# Binding the helices, strands and loops of a PemK/MazF toxin

The binder covers a surface where nonpolar side chains from helices and strands lie among loops rich in charged residues. That surface belongs to the target, a type II toxin-antitoxin system PemK/MazF family toxin from Streptosporangiales. All structures and binding effects described here are computed, and none has been measured.

Target sequence: MPHPSDPPKRGEIYWVDHNPARGSEQAGMRPGVIISRDSFNSRMRVVVVATMTSQVKPSLTKVAVMLPRNQPLKKEGQILSFQIMTIDKARLGGYMGCLDKNQIEDLKESLRFVWDL

Starting sequence of the 92-residue minibinder: GDDDDDDDDDEIEELEELVTILFQLLFQLGPSRFGFLAPEDDDDDSSFSLKELLKLFKKLISLIFFDDDDDDDEFFKELKKIRKEFIKLAKS

A model of the two together, with the target as the first chain:
């Protein structure tokens, strides 16, 4: 995979520390996908991410986005559209991959459903 | 008049703070309060602030996640409007 974007772009997936009180330790590291638009990401010191999980629950059809294995991560997973947070760009961990355009549209639709947009 | 020095940097920091606070609140409130069960039609005067706050959250989320505007002026203008409305609600 090519090197991650600078600034980070919508659809890119990073390891994210969801419990920053532990500093550099790896407790609470989970993948997160950047959902904020590129103009936000370029101007702000933070980005907005949605949490991802490998513990797939197929019944979460509208409040999550299913990601098949190798699209883009080796394991299948889900983006949890109801778990959104801001993360300082300096605290983004390793780049893991990027969503394709269809997956981004699925994510947008899930976000509209969950947050009544 | 405004100065043409580093006013943009100060505005960006204020907007960062706004966005961070709003998404922290949104995360703690959960999707049911913001999305499906949010009060949208309420005659009680104690509900005015919450209804308006939820409208601002929806505007912010739409602006940050879904607008394909490449116009930085429009983006900043809308963020500043959201910040002004949030401050107004926080005072009431």
């Amino acid at each position: 995979m090519p090197h991650p974007s600078d600034p980070p772009k919508r659809g890119e997936i990073y390891w994210v520390d969801h419990n920053p009180a532990r500093g550099s330790e790896q407790a609470g590291m989970r993948p997160g996908v950047i959902i904020s638009r590129d103009s936000f990401n370029s101007r702000m010191r933070v980005v907005v991410v949605a949490t991802m999980t490998s513990q797939v629950k197929p019944s979460l059809t509208k409040v999550a986005v299913m990601l098949p294995r190798n699209q883009p991560l080796k394991k299948e997973g889900q983006i949890l559209s109801f778990q959104i947070m801001t993360i300082d760009k300096a605290r983004l961990g390793g780049y893991m991959g990027c969503l394709d355009k269809n997956q981004i549209e699925d994510l947008k639709e899930s976000l509209r459903f969950v947050w009544d947009l | 008049g405004d100065d043409d020095d580093d006013d943009d940097d100060d505005e960006i920091e204020e907007l960062e703070e706004l966005v961070t606070i709003l998404f922290q609140l949104l995360f703690q409130l959960g999707p049911s309060r913001f999305g499906f069960l949010a009060p949208e039609d309420d005659d009680d005067d104690s509900s005015f602030s919450l209804k308006e706050l939820l409208k601002l959250f929806k505007k912010l989320i739409s602006l940050i996640f879904f607008d394909d505007d490449d116009d930085d002026d429009e983006f900043f203008k809308e963020l500043k409007k959201i910040r002004k409305e949030f401050i107004k609600l926080a005072k009431s």

Substitutions are always in the binder. Each mutant is built from and compared with the reference, the best design up to that point.

## The central strands and their surroundings

What does Phe23His do in the binder's first helix?

It is predicted to diminish binding. Phe23 lies against the target's Val48, Ile84 and Thr86. Histidine adds contact with Met85 and a hydrogen bond to the Thr86 backbone, but loses Val48. A smaller, polar ring probably suits this largely nonpolar patch less well, and the starting design remains the reference.

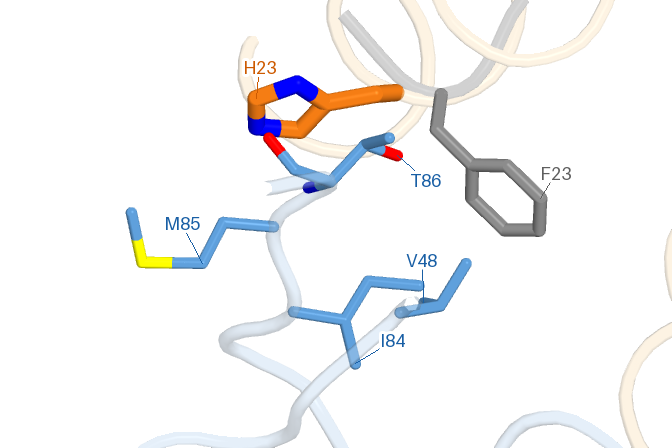
Phe23His beside target Val48, Ile84, Met85 and Thr86, with the old side chain gray, the new one orange and target residues blue. The close-ups each come from a single predicted structure, whose polar contacts are dashed; the discussion ignores those that don't recur across predictions.

How does the binder respond to Ser62His with Asp67Gly?

Predicted binding hardly moves. In the third helix, His62 rests on the target's Leu117, which serine only grazes. In the following loop, Gly67 loses aspartate's backbone hydrogen bond to target Arg37. The effects may cancel, or both may be small. Neither substitution is kept.

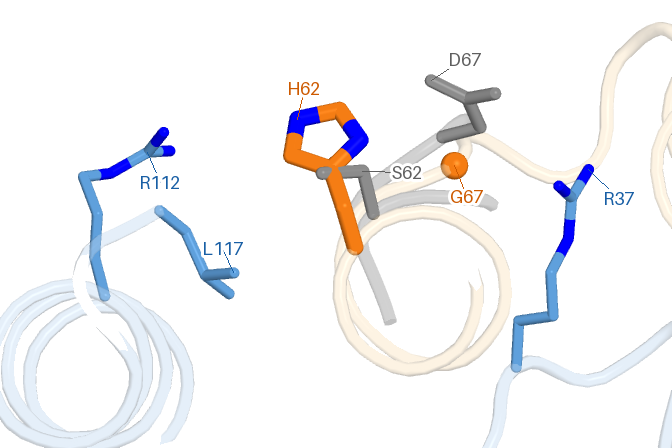
Ser62His and Asp67Gly with target Arg37, Arg112 and Leu117.

What follows from Phe27Tyr and Leu79Arg?

Together they are predicted to diminish binding and are dropped. Phe27, in the first helix, has no stable target contact, whereas tyrosine hydrogen-bonds to the target's His18 and touches Gln83. Arg79, in the fourth helix, loses leucine's faint contact with target Met44. Binder residues elsewhere lose contacts with target Arg37, Arg43 and Trp115, which may outweigh the new bond.

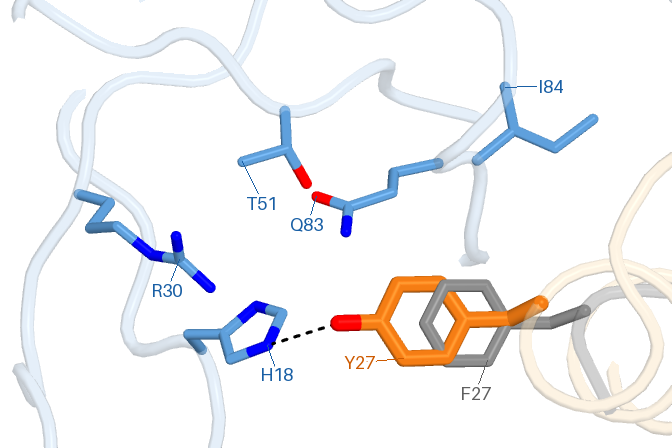
Phe27Tyr with target His18, Gln83 and Ile84.

What happens with Phe76Tyr in the fourth helix?

The model leaves binding about where it was. Tyrosine keeps phenylalanine's contact with the target's Arg43, reaches Met44 and hydrogen-bonds to the Ser39 backbone. The new bond may only repay the cost of removing water from the hydroxyl. Phe76 stays.

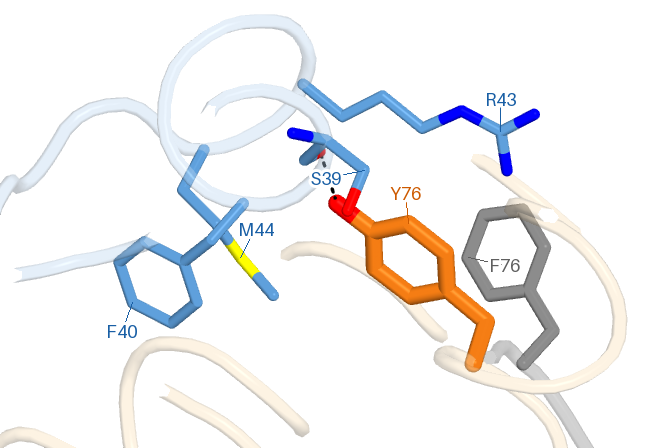
Phe76Tyr with target Ser39, Phe40, Arg43 and Met44.

## The flanks of the interface

How do Glu16Lys and Phe66Leu affect binding?

No clear change is predicted, and the pair is set aside. In the first helix, Glu16 lies against the target's Met44 and Arg45 and hydrogen-bonds to the Arg45 backbone, while lysine merely brushes both. In the third, Leu66 keeps target Lys108, Arg112 and Leu117 but loses Leu111. New contacts from binder Phe27 and Asp67 may compensate.

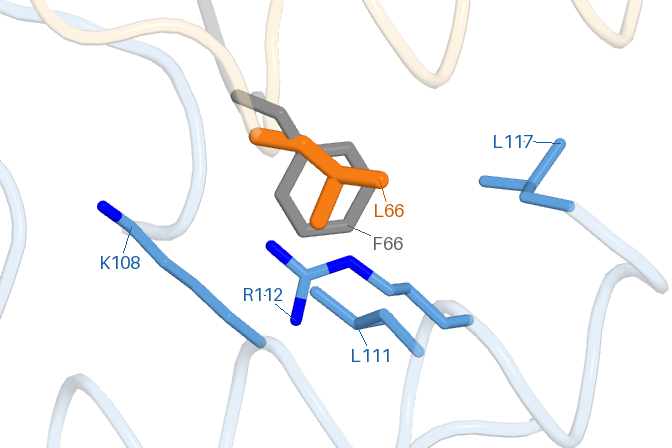
Phe66Leu with target Lys108, Leu111, Arg112 and Leu117.

What is the effect of Val19Phe with Gly35Phe?

Modelled binding stays level, so neither is retained. Phe19, in the first helix, adds the target's Met44 to valine's contact with Phe40. Phe35, in the second, settles against target Trp115 and Asp116, which glycine scarcely reaches. Both rings fit, but the extra contact brings no evident benefit.

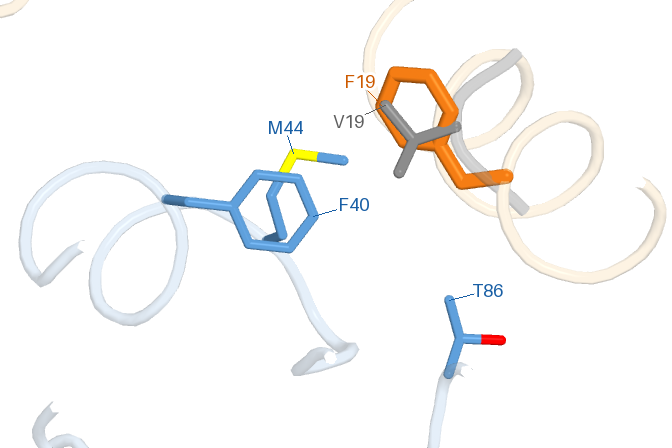
Val19Phe with target Phe40, Met44 and Thr86.

What does Asp7Gln do near the binder's amino terminus?

It leaves predicted binding essentially unchanged and is not adopted. Neither side chain makes lasting contact with the target, which probably explains why losing this charge matters little.

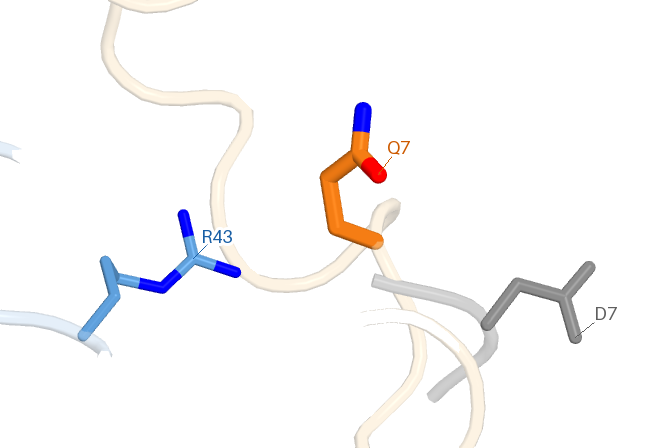
Asp7Gln and target Arg43, with the old binder laid onto the new pose.

How does the pair Glu16Thr and Lys58Val fare?

Its expected binding matches that of the reference, which stays. Thr16 preserves the hydrogen bond to the target's Arg45 backbone and trades Met44 for Val46. In the third helix, Val58 gives up lysine's salt bridge and hydrogen bond to target Asp116 and only skims Trp115 and Leu117. That salt bridge appears dispensable here, perhaps because water competes for the charges.

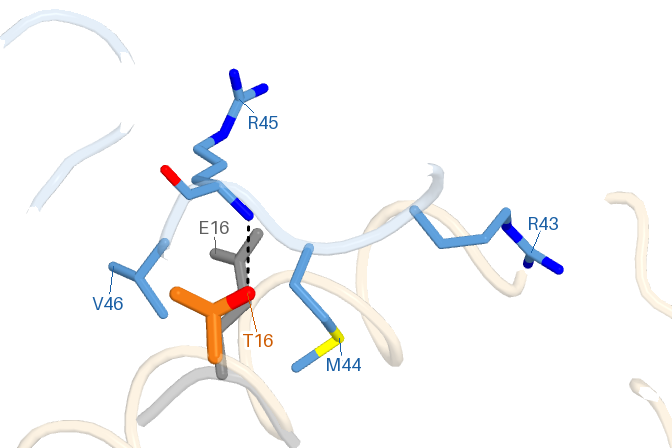
Glu16Thr with target Met44, Arg45 and Val46.

What comes of Pro31Val with Gly35Arg?

Little difference in binding is predicted, and neither is kept. Loop residue Val31 weakens proline's contact with the target's Phe82, and Arg35 finds no regular partner. Binder Phe34 also loses target Trp115, while binder Phe76 gains Met44. The stretch from 31 to 35 seems to contribute little.

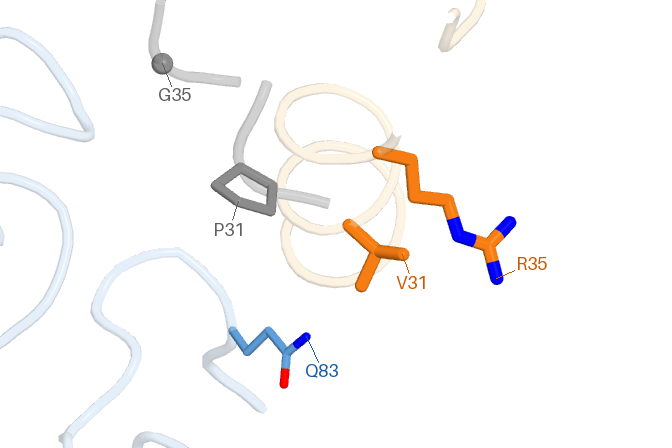
Pro31Val and Gly35Arg with target Gln83, the old binder laid onto the new pose.

## The first helix and the loops

What happens when Thr20Val accompanies Glu40Lys?

The pair is predicted to boost binding, and this mutant becomes the reference. Thr20, in the first helix, barely reaches the target's Val46 and Thr86, while valine sits against both. Replacing a hydroxyl with a methyl plausibly suits these strands. Binder loop position 40 has no stable target contact either way, but the charge reversal could still matter in so acidic a binder, so neither substitution can take sole credit.

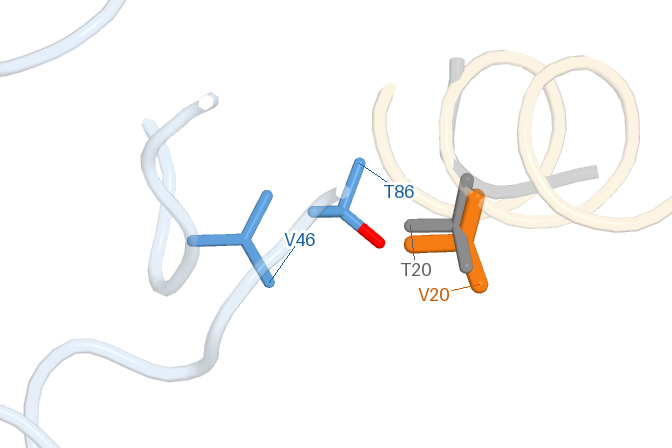
Thr20Val with target Val46 and Thr86.

What does Asp69Tyr do in the loop after the third helix?

Computed binding is about the same. Asp69 has no persistent target contact, whereas Tyr69 hydrogen-bonds through its backbone to the target's Arg37. Despite this and a few added contacts elsewhere, the mutant is not carried forward.

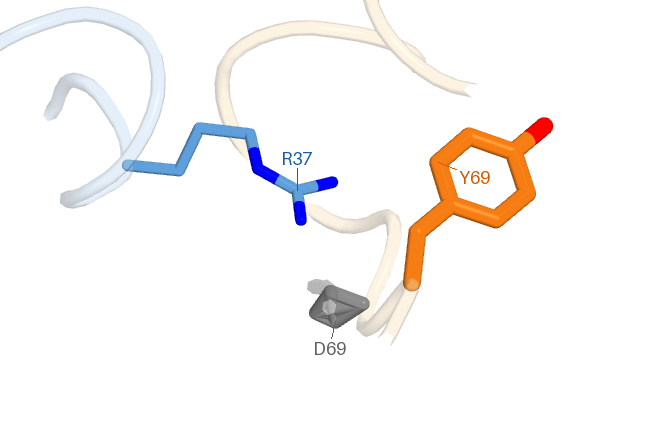
Asp69Tyr with target Arg37.

What results from Phe23Tyr with Phe76His?

They are predicted to diminish binding sharply and are discarded. No reliable bound arrangement emerges, so the new contacts are unknown. Both substitutions make a phenyl ring more polar, one facing the target's Val48, Ile84 and Thr86, the other Arg43. A poorly accommodated hydroxyl at 23 would fit the Phe23His result, but His76 may also be responsible.

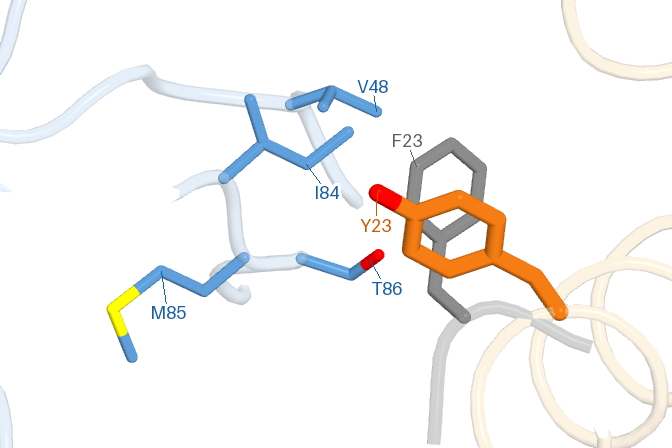
Phe23Tyr with target Val48, Ile84, Met85 and Thr86.

How does Glu16Asp compare with the reference?

The two are expected to bind similarly, and Glu16 stays. The shorter acid still touches the target's Met44 and Arg45 and hydrogen-bonds to the Arg45 backbone. At Val46, a backbone hydrogen bond replaces packing, apparently an even exchange.

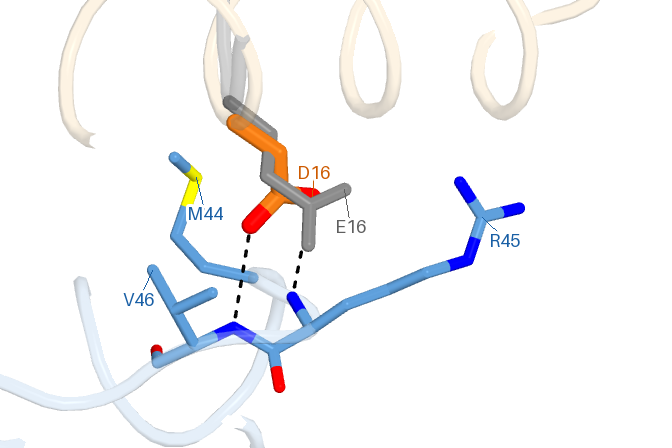
Glu16Asp with target Met44, Arg45 and Val46.

What does Asp70Leu do in the loop before the fourth helix?

This substitution is predicted to boost binding and joins the reference. Asp70 only grazes the target's Arg37, while Leu70 hydrogen-bonds to it through the backbone. Tyr69 makes such a bond without benefit, so the bond alone is an incomplete explanation. Leucine may help this acidic loop settle into a favorable shape.

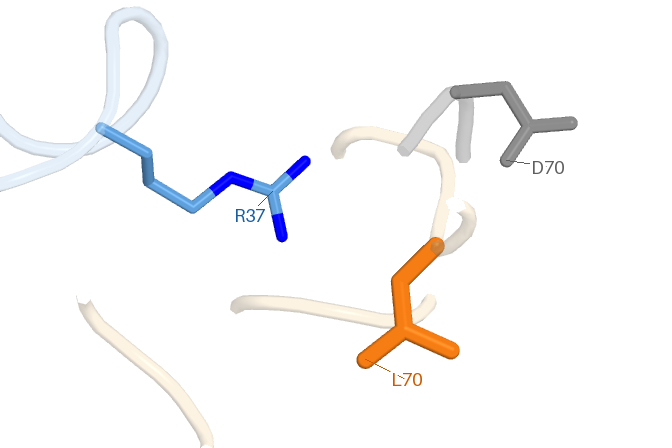
Asp70Leu and target Arg37, with the old binder laid onto the new pose.

## The first and third helices

What is the outcome of Glu13Leu with Glu16Tyr?

A large loss of binding is predicted, and both are rejected. Leu13 loses glutamate's salt bridge to the target's Arg45. Tyr16 keeps Arg45 and Val46 but loses Met44, and binder Val20 slips off Val46. Removing both acids near an arginine may be costly, or the bulky ring may displace the first helix. This mutant cannot separate the two.

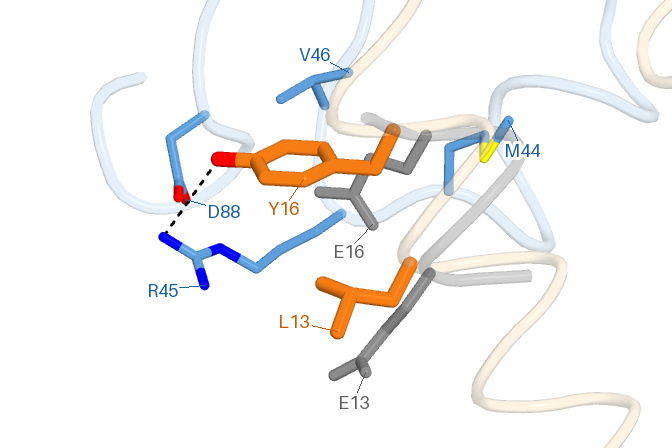
Glu13Leu and Glu16Tyr with target Met44, Arg45, Val46 and Asp88.

How do Asp6Glu and Phe57Met affect the design?

Predicted binding holds steady, and neither is adopted. Position 6 has no stable target contact with either acid. In the third helix, Met57 loses phenylalanine's light touch on the target's Trp115, a contact probably too faint to matter much.

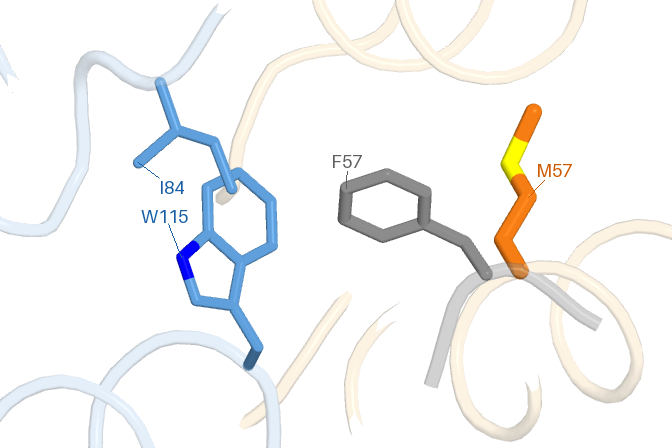
Phe57Met with target Ile84 and Trp115.

What do Ile64Leu and Phe65Val do at the end of the third helix?

Jointly they are predicted to boost binding, giving a new reference. Leu64 keeps its backbone pairing with the target's Arg37 and its contact with Phe40, loses Ser36, and adds a backbone hydrogen bond to Arg10. Val65 retains its own bond to Arg10 and contact with Ile35, but sheds packing against Arg10, Leu107, Lys108 and Leu111.

A smaller side chain may let the backbone sit better, though neither substitution is tested alone. The salt bridge from binder Glu13 to target Arg45 also disappears, suggesting that it is not essential.

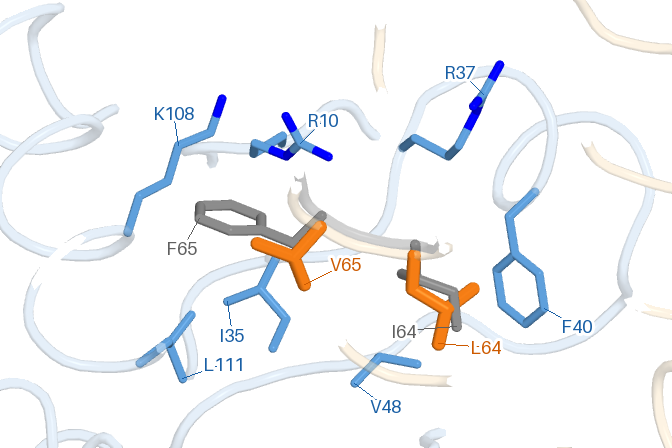
Ile64Leu and Phe65Val with target Arg10, Ile35, Arg37 and Phe40.

What does Lys58Arg do?

It makes no appreciable difference to predicted binding, so Lys58 stays. Arginine preserves the salt bridge to the target's Asp116 and the contact with Leu117, and adds a hydrogen bond to the Trp115 backbone. Binder Val20 and Phe57 meanwhile lose target Thr86 and Ile84, respectively, possibly offsetting that addition.

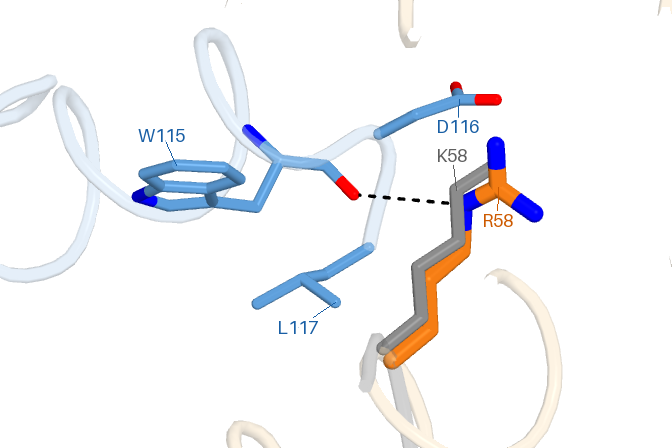
Lys58Arg with target Trp115, Asp116 and Leu117.

## The whole interface

The best design carries Thr20Val, Glu40Lys, Ile64Leu, Phe65Val and Asp70Leu. It is predicted to bind far better than the starting design, and its interface is modelled with confidence.

Final sequence: GDDDDDDDDDEIEELEELVVILFQLLFQLGPSRFGFLAPKDDDDDSSFSLKELLKLFKKLISLLVFDDDLDDDEFFKELKKIRKEFIKLAKS

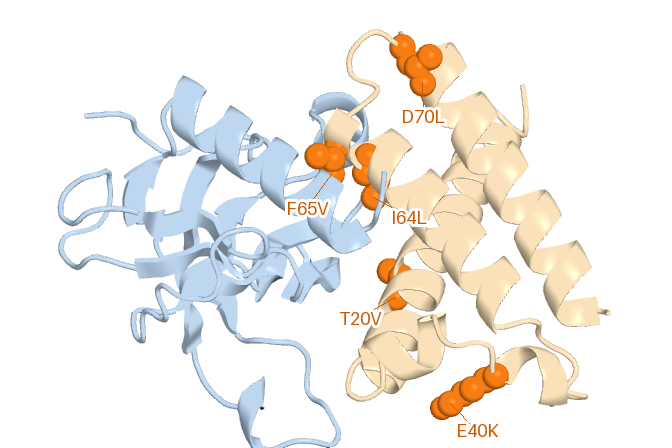
The final complex, with the target pale blue, the binder pale orange and side chains that differ from the start as orange spheres.

The predictions favor nonpolar side chains over the target's strands: binder Phe23 on Val48, Ile84, Met85 and Thr86, and Val20 on Val46 and Thr86. Around them, binder Leu26, Phe57 and Ile61 cover target Trp115, Val19 and Phe75 meet Phe40, Phe66 rests on Leu111 and Leu117, and Phe76 lies against Arg43, where tyrosine also serves.

At the target's Arg10 and Arg37, the favored design offers backbone hydrogen bonds from Leu64, Val65, Asp67 and Leu70, with aliphatic rather than aromatic side chains at 64 and 65. Binder Asp68 forms salt bridges to target Arg10 and Lys108, and Asp72 to Arg37. Binder positions 16 and 58 each tolerate several side chains.

The predictions argue against polar rings at 23, against pairing Phe27Tyr with Leu79Arg, and against replacing the glutamates at 13 and 16 together with leucine and tyrosine. They also give little reason to add bulk or a hydrogen bond simply to gain another contact.